Editing a nanobody against tRNA adenosine deaminase

The target was tRNA adenosine deaminase from Actinomycetota, possibly a single domain of it: MSYFAAAVARGSSGWTAAELDLAGAADIDEVADRLRDLDSEADVSLLFVESDDAYLAILRLDQGEDLRVFGSDSVFAEESRLGALLLGDIKAPALEIDDVTEPPAPVADDDEPPVTEPDIEPVGDPDLLADLGISAHQLLSLCAHEGLMPADVTAEVCQVIGCGDQVEELRE

The starting nanobody, numbered sequentially along its chain, was: QVQLVESGGGLVQAGGSLRLSCAASGSIERYIRMGWYRQAPGKQRELVAAILSSGKIKYADSVKGRFTLSRDNAKNTVYLQMNSLKPEDTAVYYCNVNIGRSYWGQGTQVTVSS

All structures and binding effects here, however plausible, were computed rather than measured.

The first mutant, S27G with I99Q, was predicted to gain affinity for the target. In CDR1, G27 gave up serine's faint contact with the target's K91, while in CDR3, Q99 brushed K91 as well as the target's I90 and G124, which isoleucine had already grazed. Such slight contacts did not explain the gain or single out either edit. This mutant became the template, the design on which further edits were made.

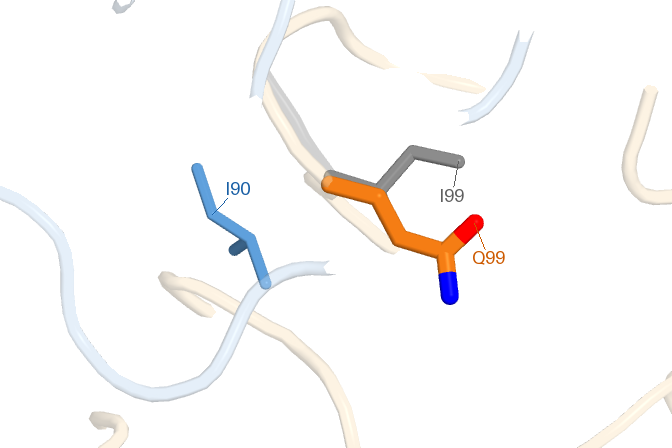
I99Q near the target's I90, with the old side chain gray, the new one orange and the target's residues blue. The close-ups each come from a single predicted structure, whose polar contacts are dashed; a bond that most other predictions lack is treated as absent in the text.

The I32V mutant's modelled grip on the target was far looser than before. I32, in CDR1, had nestled against the target's I28, V69 and I90, and with valine the binder could not be placed reliably. A side chain one carbon shorter may have underfilled this hydrophobic patch.

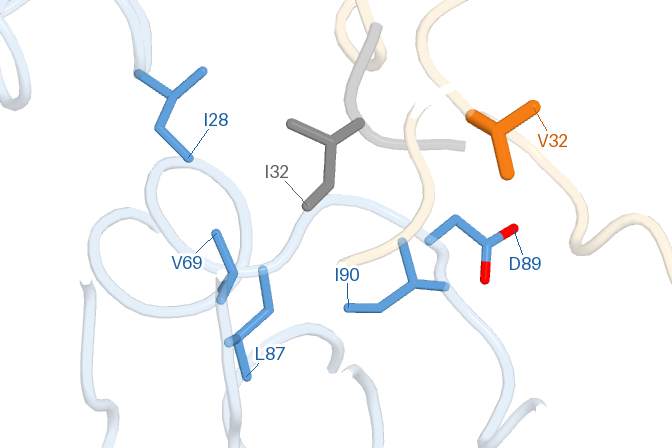
I32V, laid onto the template's pose, with the target's I28, V69 and I90.

Relative to the template, G100M seemed in the prediction to strongly disfavor complex formation. G100, in CDR3, had made a backbone-to-backbone hydrogen bond with a target strand at V69, and the mutant had no dependable pose. Such a close approach probably left little room for a side chain.

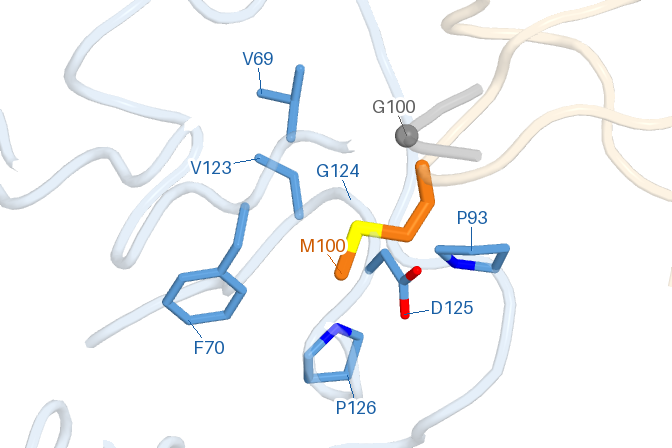
G100M, laid onto the template's pose, with the target's V69, G124 and D125.

Predicted affinity after R30Q with Y31Q was greatly reduced. In CDR1, R30 had formed a salt bridge with the target's D89, though near the like-charged K91, and Y31 had bonded backbone to backbone with D89. The mutant's placement was uncertain, and losing either the charge or the ring could have been responsible.

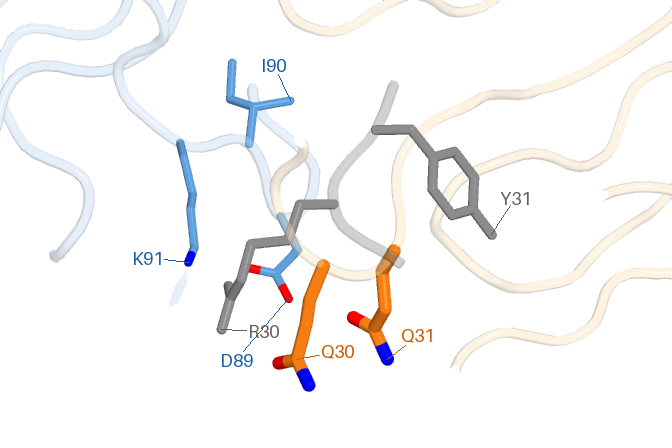
R30Q and Y31Q, laid onto the template's pose, with the target's D89, I90 and K91.

Our model suggested that L52M hindered recognition of the target. L52, in CDR2, had rested against the target's D27, whereas methionine only skimmed its I28 and D29. The longer, more flexible chain apparently sat less snugly and offered these acids no good polar partner.

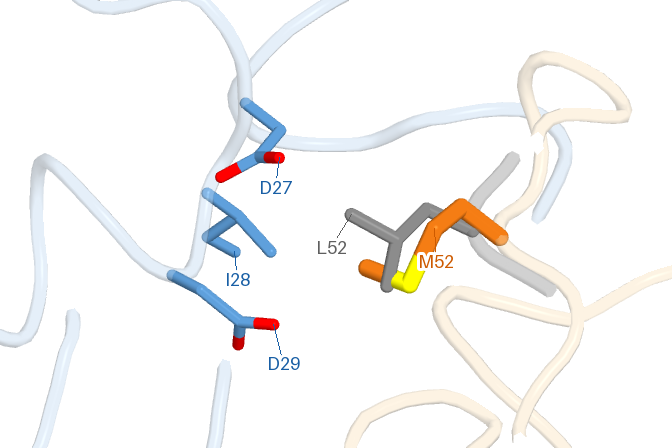
L52M beside the target's D27, I28 and D29.

The mutant carrying K56I and G100F was expected to lose much of its affinity. Isoleucine could not replace the salt bridge from K56, in CDR2, to the target's D27, and phenylalanine added bulk where G100 had met the target's V69. No clear pose emerged. Since G100M alone had been so costly, the effect of K56I remained unknown.

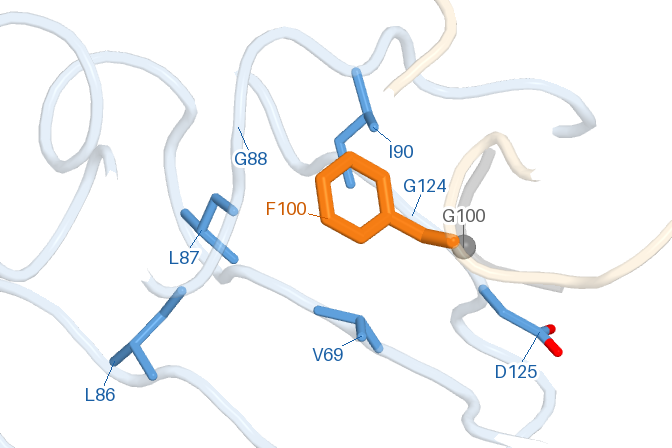
G100F, laid onto the template's pose, with the target's V69, L87 and I90.

With N98W and G100Y, the computed grip was much looser. These CDR3 positions had hydrogen-bonded to the target's backbone, N98 at L67 and G100 at V69. Two large rings may have crowded out that pairing, though the resulting arrangement was too doubtful to tell.

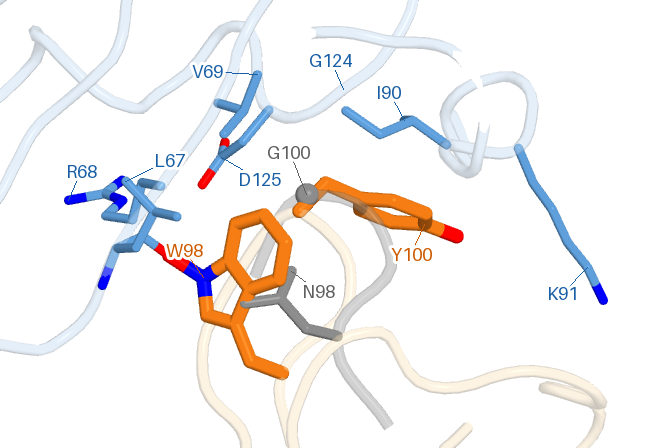
G100Y and N98W with the target's L67, R68 and V69.

Y31F with I32L seemed, in the model, to leave complex formation about unaffected. F31 only grazed the target's D89 and I90, without the earlier backbone bond, while L32 kept the target's V69 and exchanged I28 and I90 for L87. Leucine, as large as isoleucine, perhaps filled the patch as valine could not. The template stayed unchanged.

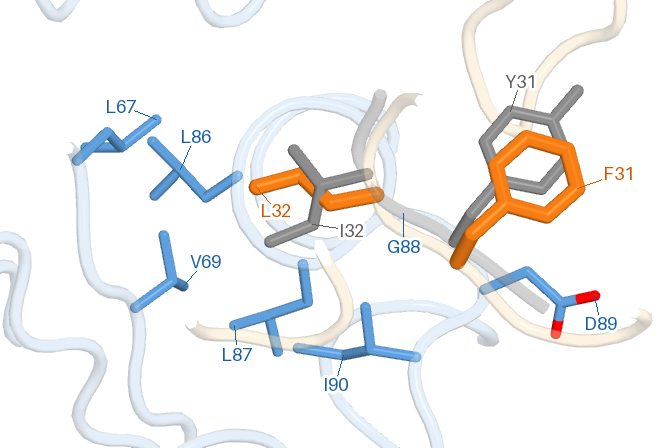
I32L and Y31F with the target's V69, L87, D89 and I90.

Predicted affinity after S53Q was reduced. S53, in CDR2, had lightly touched the target's A84, G88 and D89, and glutamine pressed against D89. Closer contact did not help, perhaps because this spot had little space for a longer side chain.

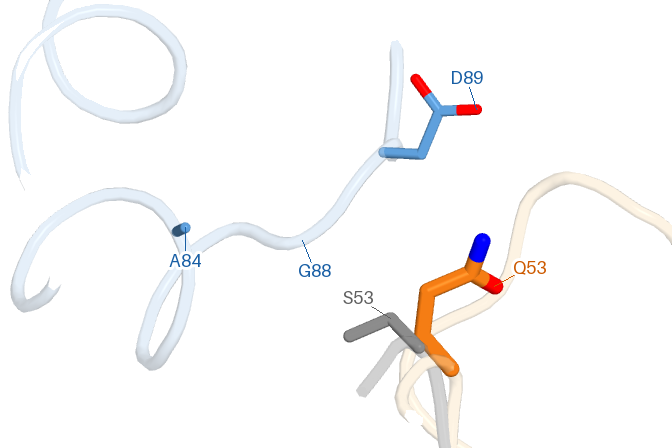
S53Q near the target's A84, G88 and D89.

Our model suggested that S53D with R101G severely hindered recognition. The first edit put an acid where serine had approached the target's D89. The second removed a CDR3 arginine that had formed a salt bridge with the target's D125, despite lying near its R68. No trustworthy pose remained. Both edits made the binder more negative against an acidic surface, and either might have done the damage.

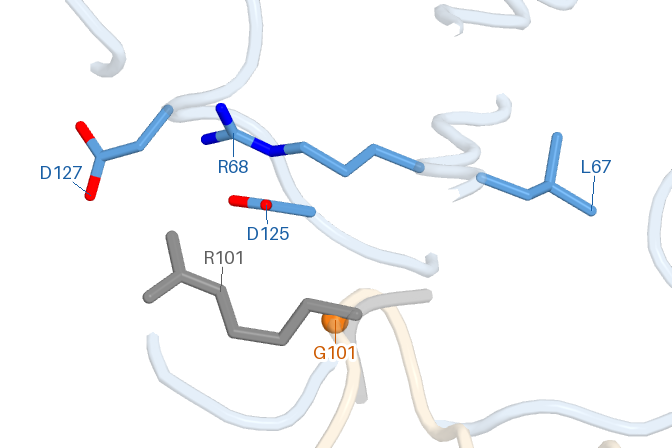
R101G, laid onto the template's pose, with the target's R68 and D125.

The L52T mutant was predicted to gain affinity. Where leucine had merely leaned on the target's D27, threonine hydrogen-bonded to it and lay against the target's D29. A short hydroxyl-bearing side chain plausibly suited these acids better than leucine or methionine.

The pose also shifted. The binder's G26 gained a backbone hydrogen bond to the target's K91, I32 moved from the target's V69 to L67, and K56 lost its salt bridge to the target's D27. The binder's R101 left the like charge of the target's R68, while its R33 approached the target's R36. This mutant became the template.

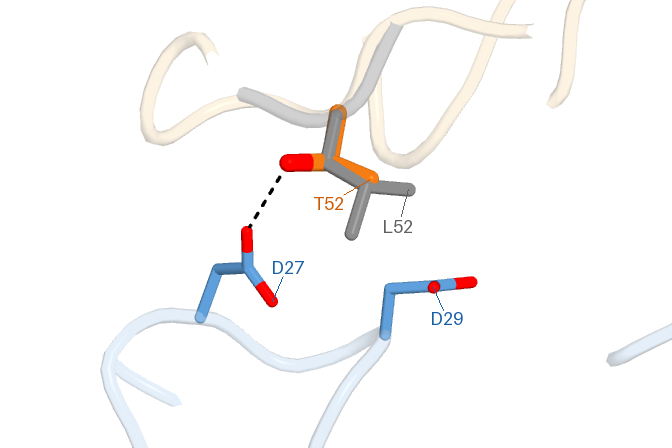
L52T with the target's D27 and D29, the old binder laid onto the new pose.

The G100K mutant's modelled grip was far looser than the template's. Glycine had still held the backbone bond to the target's V69, and lysine left the pose unresolved. Even a positive charge near the target's D125 apparently could not make up for the bulk.

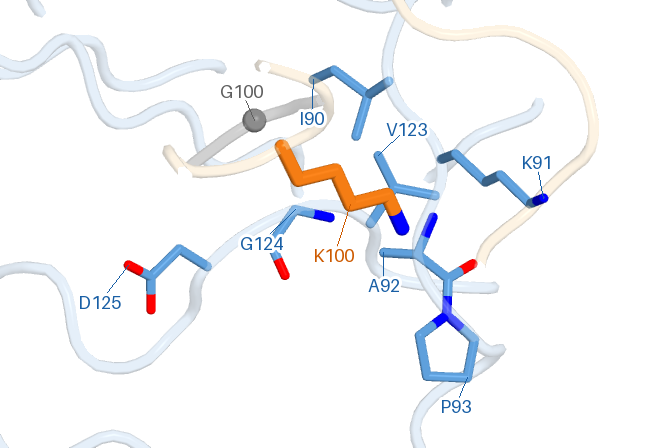
G100K, laid onto the template's pose, with the target's K91, G124 and D125.

Relative to the template, Y31F with M34L seemed to favor the predicted complex. This time F31 kept the backbone bond to the target's D89, which needs no tyrosine hydroxyl, and CDR1 position 34 made no lasting target contact as methionine or leucine. The contacts left the gain unexplained, and both edits passed into the template.

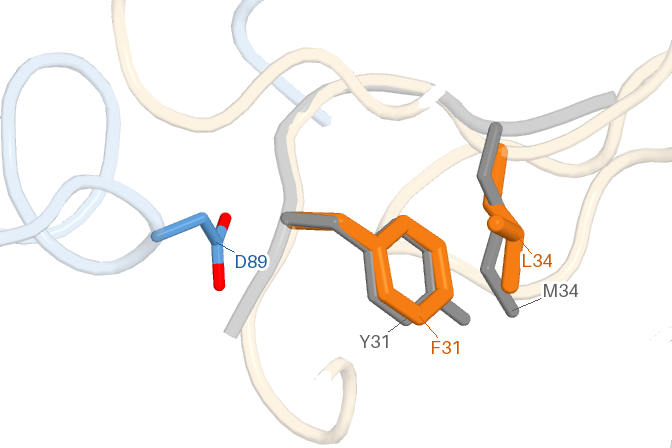
Y31F and M34L with the target's D89.

Computed affinity after N98F with G100I was sharply reduced. Phenylalanine lacked the amide with which N98 could bond to the target's L67 backbone, and isoleucine added a branched side chain where glycine had met the target's V69. The binder found no convincing placement, and the edit at 100 might have sufficed to cause this.

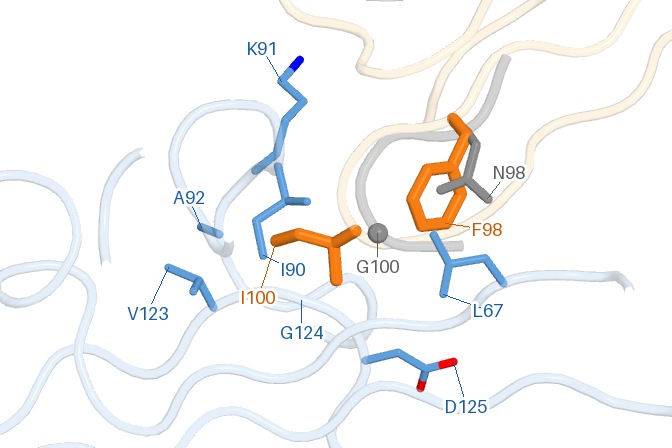
G100I and N98F, laid onto the template's pose, with the target's L67, I90 and D125.

Our model suggested that S53G enhanced recognition of the target. In this template serine had hydrogen-bonded to the target's D89, whereas glycine only brushed D89 and D27. The binder's I32, however, now reached D89. Removing the side chain may have let the loops settle closer, consistent with the loss seen for glutamine. This mutant became the template.

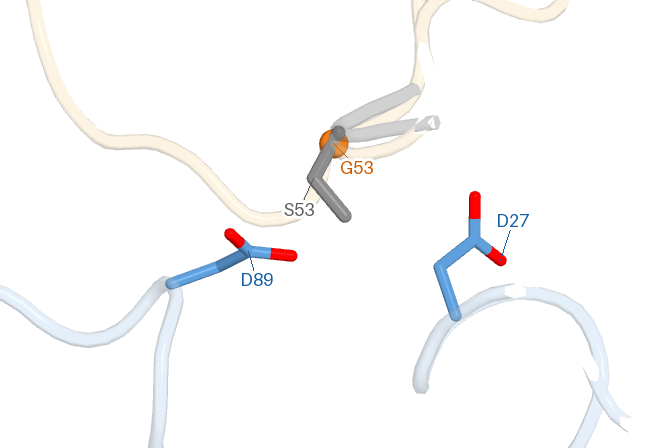
S53G with the target's D27 and D89.

The mutant with G53S and S54Y was expected to lose a great deal of affinity. S54, in CDR2, had lain against the target's A26 and D27, bonding to D27 through both backbone and side chain. In a shifted pose, Y54 bonded instead to the target's R81 backbone and S53 to its A84 backbone. The binder's R30 lost its bond to the target's I90, and I32 traded the target's L67 and D89 for V69. Restoring serine undid a favorable edit, and tyrosine probably added to the loss by abandoning D27.

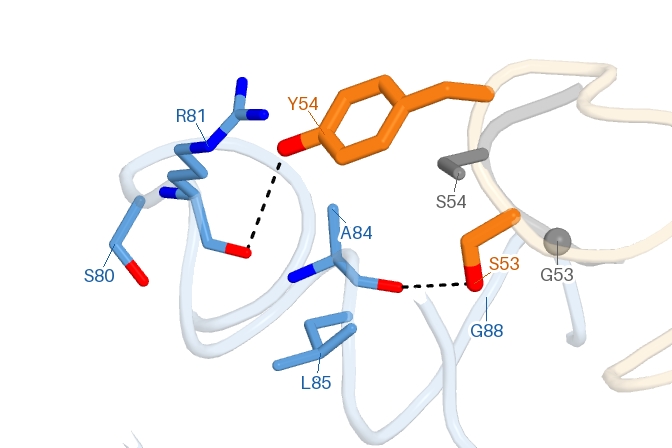
S54Y and G53S with the target's R81 and A84, the old binder laid onto the new pose.

The best design overall carried S27G, Y31F, M34L, L52T, S53G and I99Q. It was predicted to bind far better than the start, with a confidently modelled interface: QVQLVESGGGLVQAGGSLRLSCAASGGIERFIRLGWYRQAPGKQRELVAAITGSGKIKYADSVKGRFTLSRDNAKNTVYLQMNSLKPEDTAVYYCNVNQGRSYWGQGTQVTVSS

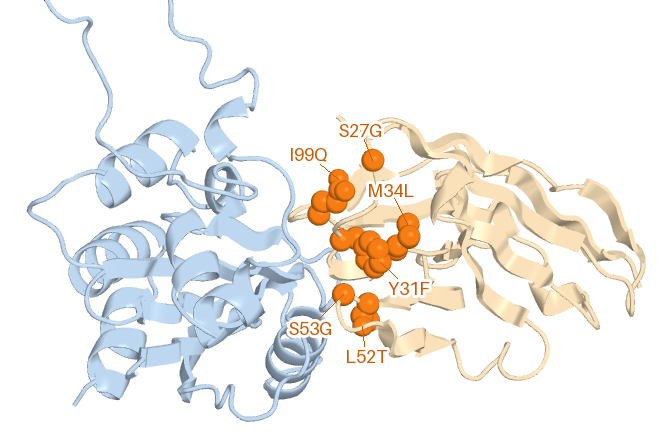
The whole final complex, with the target pale blue, the binder pale orange and side chains that differ from the start as orange spheres.

The predictions favored a binder that hydrogen-bonded extensively to the target's backbone: N98 to the target's L67, G100 to V69, F31 to D89, R30 to I90, and Q99 to K91. Position 100 appeared to need glycine, since every mutant that replaced it fared far worse. Position 32 favored a hydrophobic side chain of isoleucine's size, which finally contacted the target's I28, L67 and D89.

Near the target's D27 and D29, the predictions favored small CDR2 residues: threonine at 52, glycine at 53 and serine at 54. Positive side chains met the target's acids, with R33 at D29, K58 at D29 and D33, framework R45 at D66, and R101 against D125, though none was tested alone. The predictions argued against any side chain at 100, valine at 32, methionine at 52 and glutamine at 53. Paired edits also counseled caution about bulk at 54 or 98 and about removing the arginines at 30 or 101.